Side chain changes in a minibinder against a DUF4280 domain-containing protein

The target is a DUF4280 domain-containing protein: MPLQVVNTAKIRCTMSAKPSQLIVPPTNRRTAGGQPAANVRDHRPVVNIAPFGPCMSPSFPPTASATAAAGGALTPMPCQPNTATPWAPGSATVTVADQPALRSTDTCQCAWGGTIAIIDPGQTLVSDV

The starting minibinder is: DEKEEIIRDVEELLRKGGKLSEKQFKRMIKFLERKDPEIAAAVIYNYKMGGDQEIIFWSFLYAVNQ

Computed backbone of the complex, before any changes:
């Protein structure tokens, strides 16, 4: 069952072994489980989507360059989130700050090839279909 | 320079398993506010909420390398 996502949610990227956090400031003016609730527009690099540390993507230029210099041995370089598009699909029934609420099942794409997913929505009280 | 000094000091601290002191955090934030006030505000918020120290450092690295 999808859950509403709130500040401090744990997120992962398919191109990193290390999880990161979603940062949701209180400007959305709604809470779930005592924390600010996210919407699909909360996808700004670092402001909302904190970096994941080492990025293993062959499409990420620093990692591609470091890997080539190492003779093909994968050499991950620090994440630079490139998340120009909102989380999708978002809630069909609930809005937060006039945008679809972010659900635990939504994903965000990084232009460097990673798919970002929510592994802990940060609260368990409020479901959202 | 100041940026490189901060990076070196924080990297060593985190490698040893330590926590950012209030002094170190203030050094980072003072630099960040000049570079990108919105990112600085997000990092401050994450720090106050007890955010992961490595993630806070990686956010700093992103901002100073822009």
């Amino acid at each position: 069952m999808p859950l509403q996502v709130v500040n401090t949610a744990k997120i992962r990227c398919t191109m990193s072994a290390k999880p990161s956090q979603l940062i949701v400031p209180p400007t959305n003016r709604r809470t779930a489980g005592g924390q600010p609730a996210a919407n699909v527009r909360d996808h700004r690099p670092v402001v909302n989507i904190a970096p994941f540390g080492p990025c293993m993507s062959p499409s990420f230029p620093p990692t591609a360059s470091a890997t080539a210099a190492a003779g093909g041995a994968l050499t991950p370089m620090p994440c630079q989130p490139n998340t120009a598009t909102p989380w999708a699909p978002g809630s069909a029934t609930v809005t937060v700050a006039d945008q679809p609420a972010l659900r635990s099942t939504d994903t965000c794409q990084c232009a460097w090839g990673g798919t970002i997913a929510i592994i802990d929505p940060g609260q368990t009280l409020v479901s959202d279909v | 320079d100041e940026k490189e000094e901060i990076i070196r000091d924080v990297e060593e601290l985190l490698r040893k398993g330590g926590k950012l002191s209030e002094k170190q955090f203030k050094r980072m934030i003072k630099f960040l506010e000049r570079k990108d006030p919105e990112i600085a505000a997000a990092v401050i918020y994450n720090y106050k909420m007890g955010g992961d120290q490595e993630i806070i450092f990686w956010s700093f690295l992103y901002a100073v390398n822009q």

All structures and effects described here are predictions from a structural model, plausible but never measured.

Step 1 makes the changes I39->T/S59->R in the starting binder, the first parent sequence. Binder I39, on helix 3, rests against target V46, while S59, on helix 4, only grazes target V46, A50 and P51. Predicted binding after these changes is greatly reduced. The model cannot place the variant with confidence, so there are no new contacts to read. A polar threonine and a long, charged arginine probably both suit this nonpolar patch poorly.

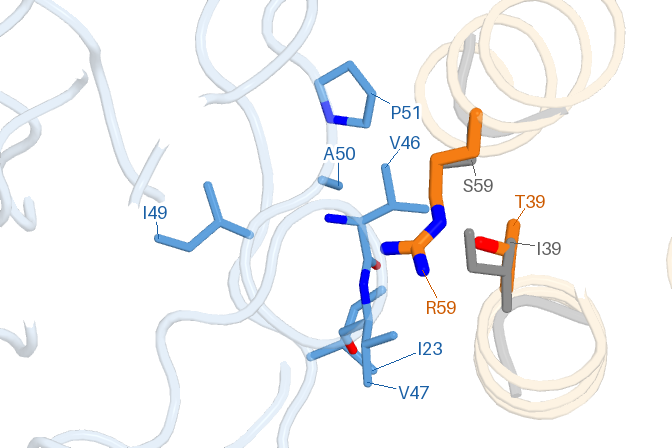
I39->T/S59->R, laid onto the parent's pose near target V46, A50 and P51, with old side chains gray, new ones orange and target residues blue. These views use one predicted model apiece and draw its polar contacts as dashes; some don't hold up in repeat predictions, and the text doesn't count them.

Step 2 tries A42->E/Y62->I. Binder A42 sits against target V47, and Y62 lies across target V46, Q80 and P81. The variant shows a large loss of predicted affinity, and no reliable complex emerges. Glutamate may push a charge against a valine, while isoleucine may be too short to cover the surface under the tyrosine ring.

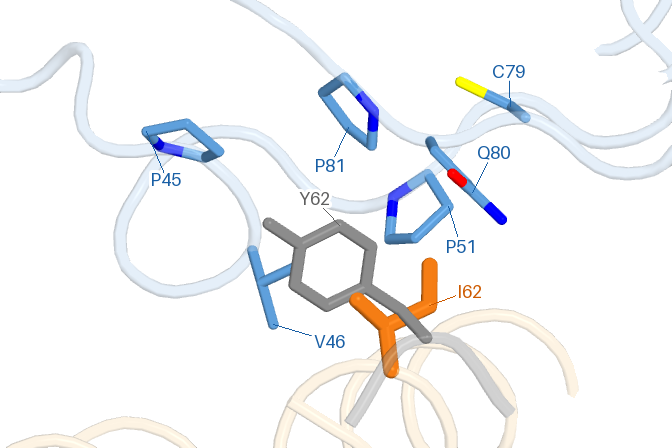
Y62->I beside target V46, Q80 and P81.

Step 3 tries I39->V/Y62->M. Both original residues touch target V46, and the tyrosine also reaches target Q80 and P81. Introduced into this binder, the pair is a major setback for modelled binding, leaving its placement uncertain. Both replacements are hydrophobic, which suggests that this patch needs a particular size and shape as well as nonpolar character.

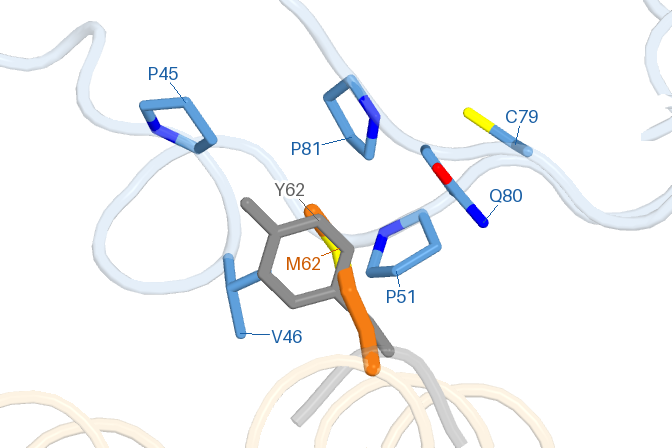
Y62->M beside target V46, Q80 and P81.

Step 4 tries D52->N/E54->K. Binder D52, in the loop between helices 3 and 4, brushes target Q21, and E54 forms a salt bridge with target K18. The variant's predicted binding underperforms that of the parent sequence. N52 still brushes Q21, but K54 finds no lasting partner. The likelier cause is the charge reversal, which replaces an attraction to the target lysine with a like charge.

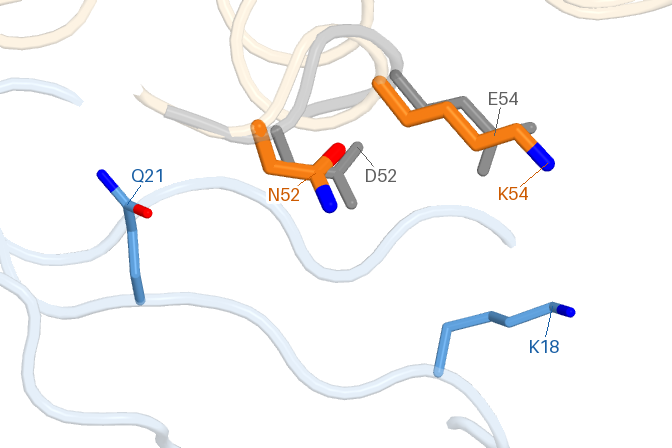
D52->N/E54->K with target K18 and Q21.

Step 5 tries Y45->E/N46->D. Binder Y45 lies against target N7, I23, P25 and P26 and hydrogen bonds to N7 and the V24 backbone. Binder N46 hydrogen bonds to target Q21 and touches I23. In the modelled complex, the variant binds far less favorably than the parent sequence and has no dependable position. Neighboring carboxylates are probably costly to strip of water against this uncharged surface.

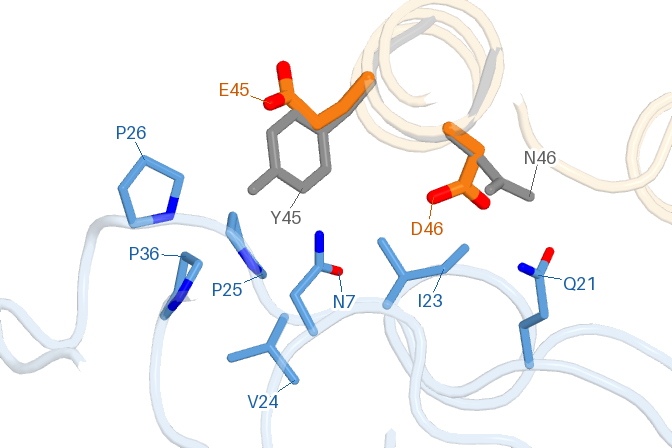
Y45->E/N46->D, laid onto the parent's pose near target N7, Q21, I23 and P26.

Step 6 tries E38->R/D52->N. Binder E38 makes a salt bridge with target R44 and leans on V47, while D52 is in faint contact with target Q21. On computed binding, the variant outperforms the parent sequence and takes its place. R38 now sits near the like charge of target R44, and N52 remains at the fringe of Q21. These contacts do not explain the gain.

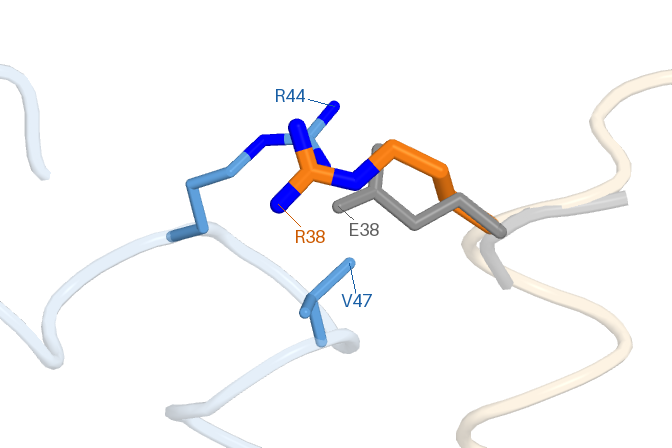
E38->R beside target R44 and V47.

Step 7 tries R38->E/N46->H. Binder R38 lies close to target R44, and N46 contacts target Q21 and I23. Predicted binding after these changes is improved, so the parent sequence now carries E38, H46 and N52. The salt bridge to R44 returns, and histidine keeps both the Q21 hydrogen bond and the I23 contact. Nearby, binder M49 reaches target I23, and the N52 backbone hydrogen bonds to target Q21. Restored charge pairing and a ring that can both pack and hydrogen bond may each contribute.

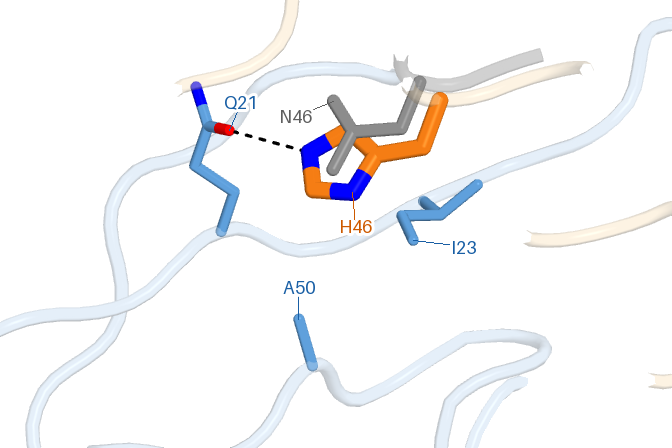
N46->H beside target Q21, I23 and A50.

Step 8 tries V10->A/Y45->Q. Binder V10, on helix 1, makes no persistent target contact, whereas Y45 covers target N7 and I23 through P26. The variant shows a large drop in predicted affinity. A10 stays off the target, and Q45 keeps only the hydrogen bond to the target V24 backbone. Binder A42 picks up target I23, but binder H46 and M49 lose it, and M49 also leaves target N7. Lost ring packing, weaker packing within the binder, or both could be responsible.

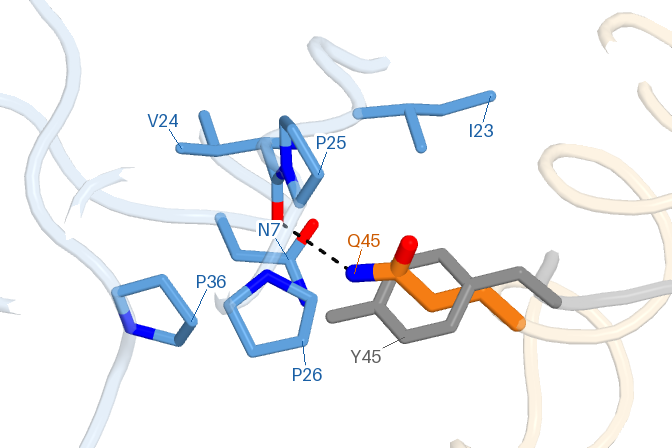
Y45->Q beside target N7, I23, V24 and P26.

Step 9 tries N52->Y/S59->F. The binder's N52 backbone hydrogen bonds to target Q21, and S59 now rests on target V46. Introduced together, the changes are a severe setback for expected binding, and the model settles on no trustworthy arrangement. Aromatic rings may simply be too bulky at these positions.

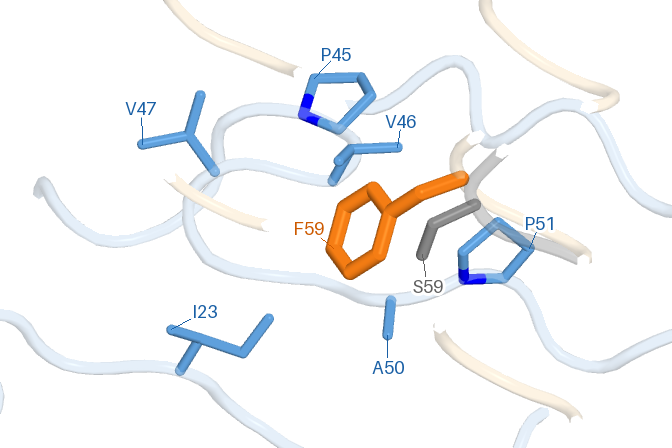
S59->F, laid onto the parent's pose near target V46, A50 and P51.

Step 10 tries S59->L/Y62->Q. Both binder residues contact target V46, with Y62 extending over target P45, Q80 and P81. The variant's predicted binding falls far below that of the parent sequence, again without a reliable complex. Leucine may crowd the space that serine fits, while glutamine gives up a broad aromatic face.

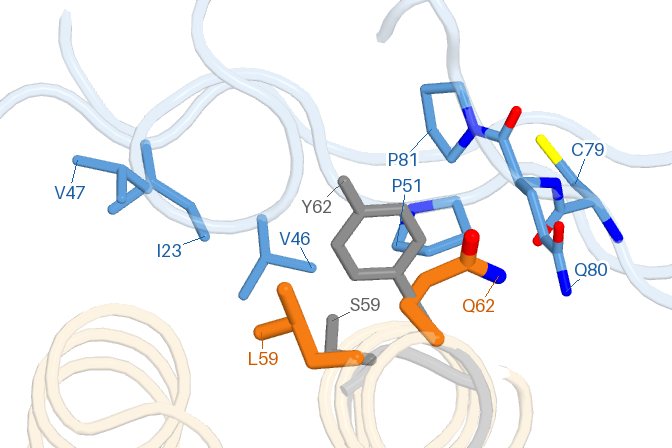
S59->L/Y62->Q, laid onto the parent's pose near target V46, Q80 and P81.

Step 11 tries W58->G/L61->M. Binder W58 spreads over target K18, P51, F52 and G53, while L61 has no regular partner on the target. In the modelled complex, the variant binds less favorably than the parent sequence. G58 only skims the surface, and the binder shifts. Binder M61 and N65 engage target Q80, and binder E54 and I55 gain packing, but A42 leaves target V47 and Y45 loses its hydrogen bonds. The tryptophan probably helps seat the whole binder.

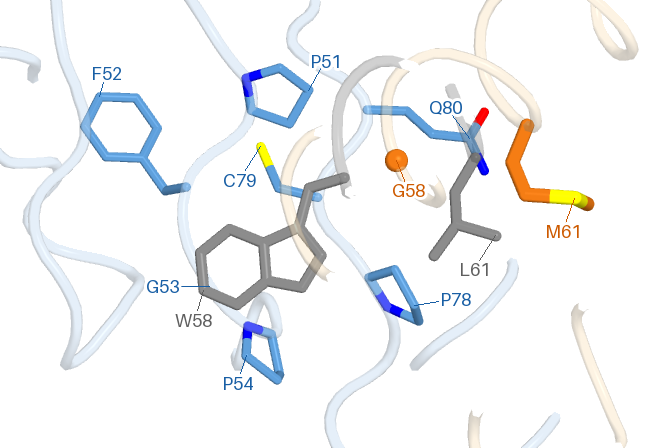
W58->G/L61->M beside target P51, F52, G53 and Q80.

Step 12 tries I39->M/L61->A. Binder I39 touches target V46, and L61 makes no sustained target contact. On computed binding, the variant underperforms the parent sequence. M39 still meets V46 and A61 remains unengaged, while binder W58 trades target K18 and F52 for P78. Flexible methionine may fit less snugly than isoleucine, or L61 may help support the tryptophan.

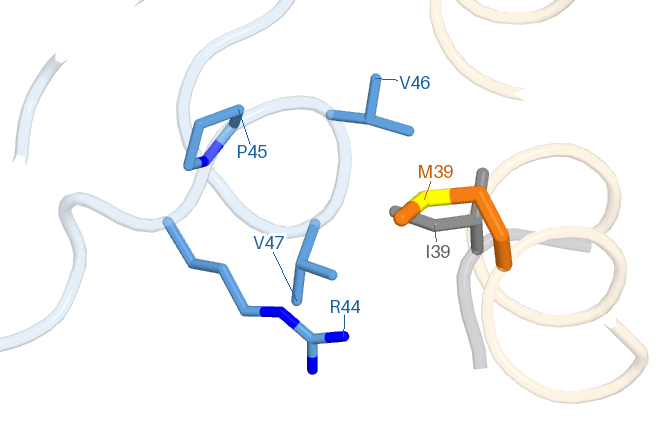
I39->M beside target V46 and V47.

Step 13 tries V43->I/Y62->Q. Binder V43 just reaches target V46, and Y62 covers target P45, V46, Q80 and P81. Predicted binding after these changes is sharply reduced. I43 holds no stable contact, Q62 keeps only V46 and Q80, and binder M49 loses target N7, T8 and I23. Aromatic rings pack well against prolines, so losing that pairing plausibly accounts for part of the cost.

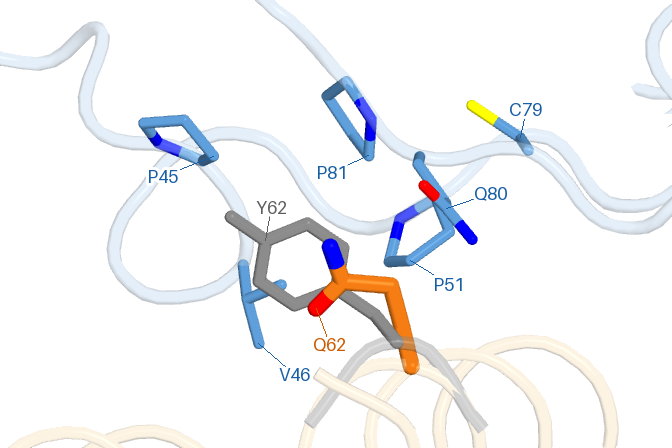
Y62->Q beside target P45, V46, Q80 and P81.

Step 14 tries Y45->Q/N52->D. Binder Y45 packs and hydrogen bonds along target N7 and I23 through P26, and the N52 backbone bonds to target Q21. The variant shows a large gain in predicted affinity and becomes the parent sequence. Q45 rests on target P26, and D52 keeps the backbone bond while also packing against Q21. Binder H46 gains target T8. Binder M49 leaves target N7, T8 and I23 to lie on P36 and make a backbone hydrogen bond to Q35.

The same Y45->Q change, in the same parent, was part of a large predicted loss in step 8, so its partner matters. V10->A may have been harmful there, or D52 and the smaller Q45 may together permit this new arrangement.

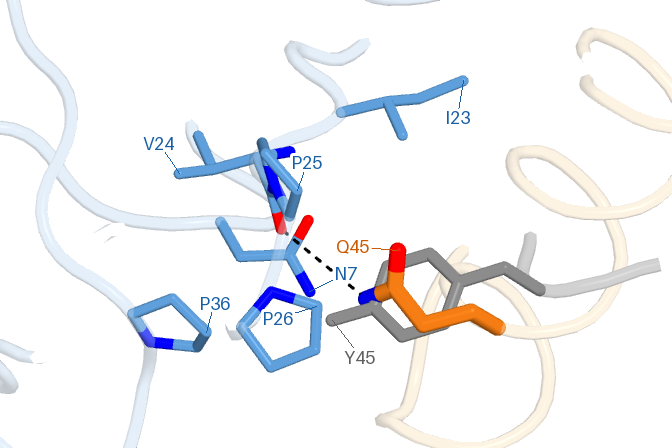
Y45->Q beside target I23, P26 and P36.

Step 15 tries G51->I/D52->Y. Binder G51 lightly touches target T8 and Q21, and D52 packs and hydrogen bonds with Q21. Introduced into this loop, the pair is a major setback for predicted binding. I51 meets Q21, but Y52 disengages. Despite some new packing elsewhere, binder Q45 loses target P26, and H46 loses target T8 and its hydrogen bond to Q21. Bulk in the loop likely displaces the adjoining helix.

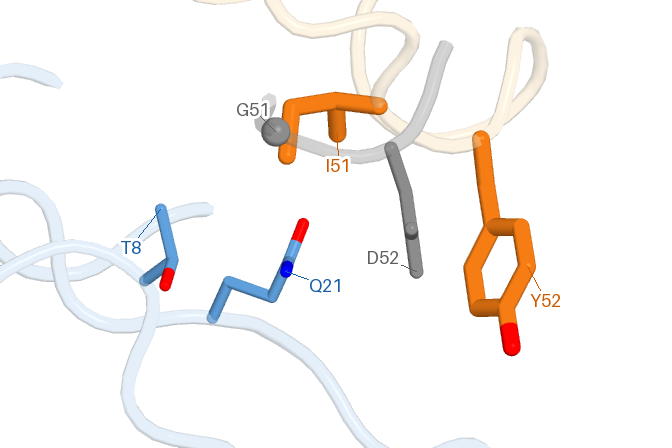
G51->I/D52->Y beside target T8 and Q21.

Step 16 tries H46->F/Y62->D. Binder H46 nestles among target T8, Q21 and I23, hydrogen bonding to Q21, and Y62 covers target V46, Q80 and P81. The variant's expected binding falls far short of the parent sequence, with no credible placement. Phenylalanine cannot supply the histidine's hydrogen bond, and aspartate brings charge to a mostly nonpolar patch, so either could be responsible.

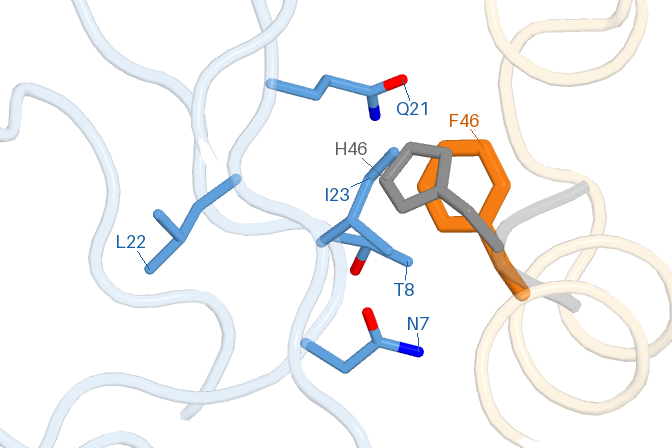
H46->F beside target T8, Q21 and I23.

The best design comes from step 14. It differs from the start only by Y45->Q/N46->H, has a confidently modelled interface, and is predicted to bind far better: DEKEEIIRDVEELLRKGGKLSEKQFKRMIKFLERKDPEIAAAVIQHYKMGGDQEIIFWSFLYAVNQ

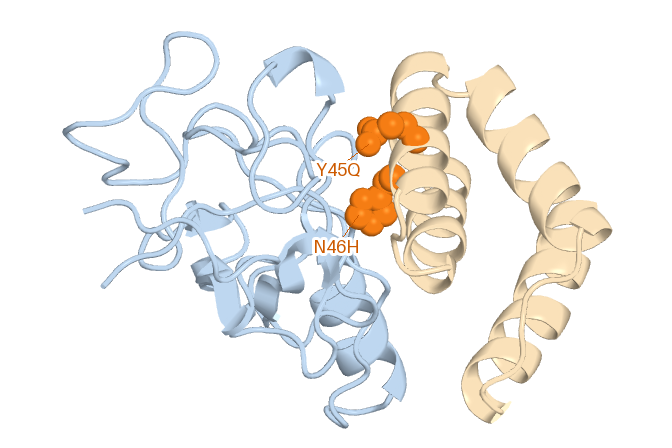
The final complex, with the target pale blue, the binder pale orange and the Y45->Q/N46->H side chains as orange spheres.

The predictions favor a binder that covers the target's nonpolar surface with closely fitted side chains from helices 3 and 4. Branched I39 and small A42 meet target V46 and V47, I55 meets target S20, Q21 and A50, and L61 meets target P78. Large aromatics are favored at binder W58, over target K18, P51, G53 and P54, and at Y62, over target V46, Q80 and P81. Acidic E38 and E54 pair with target R44 and K18, although step 6 suggests that the E38 bridge is dispensable. Around target Q21, P26 and P36, the favored binder combination is a hydrogen-bonding ring at H46 with Q45, M49 and D52.

The predictions disfavor enlarging binder S59, putting bulky residues at loop positions 51 and 52, removing the rings at 58 or 62, reversing the charge at 54, and placing acids at 42, 45, 46 or 62. Because every step alters two positions, these preferences are inferred from combinations, and a change can fare very differently with another partner.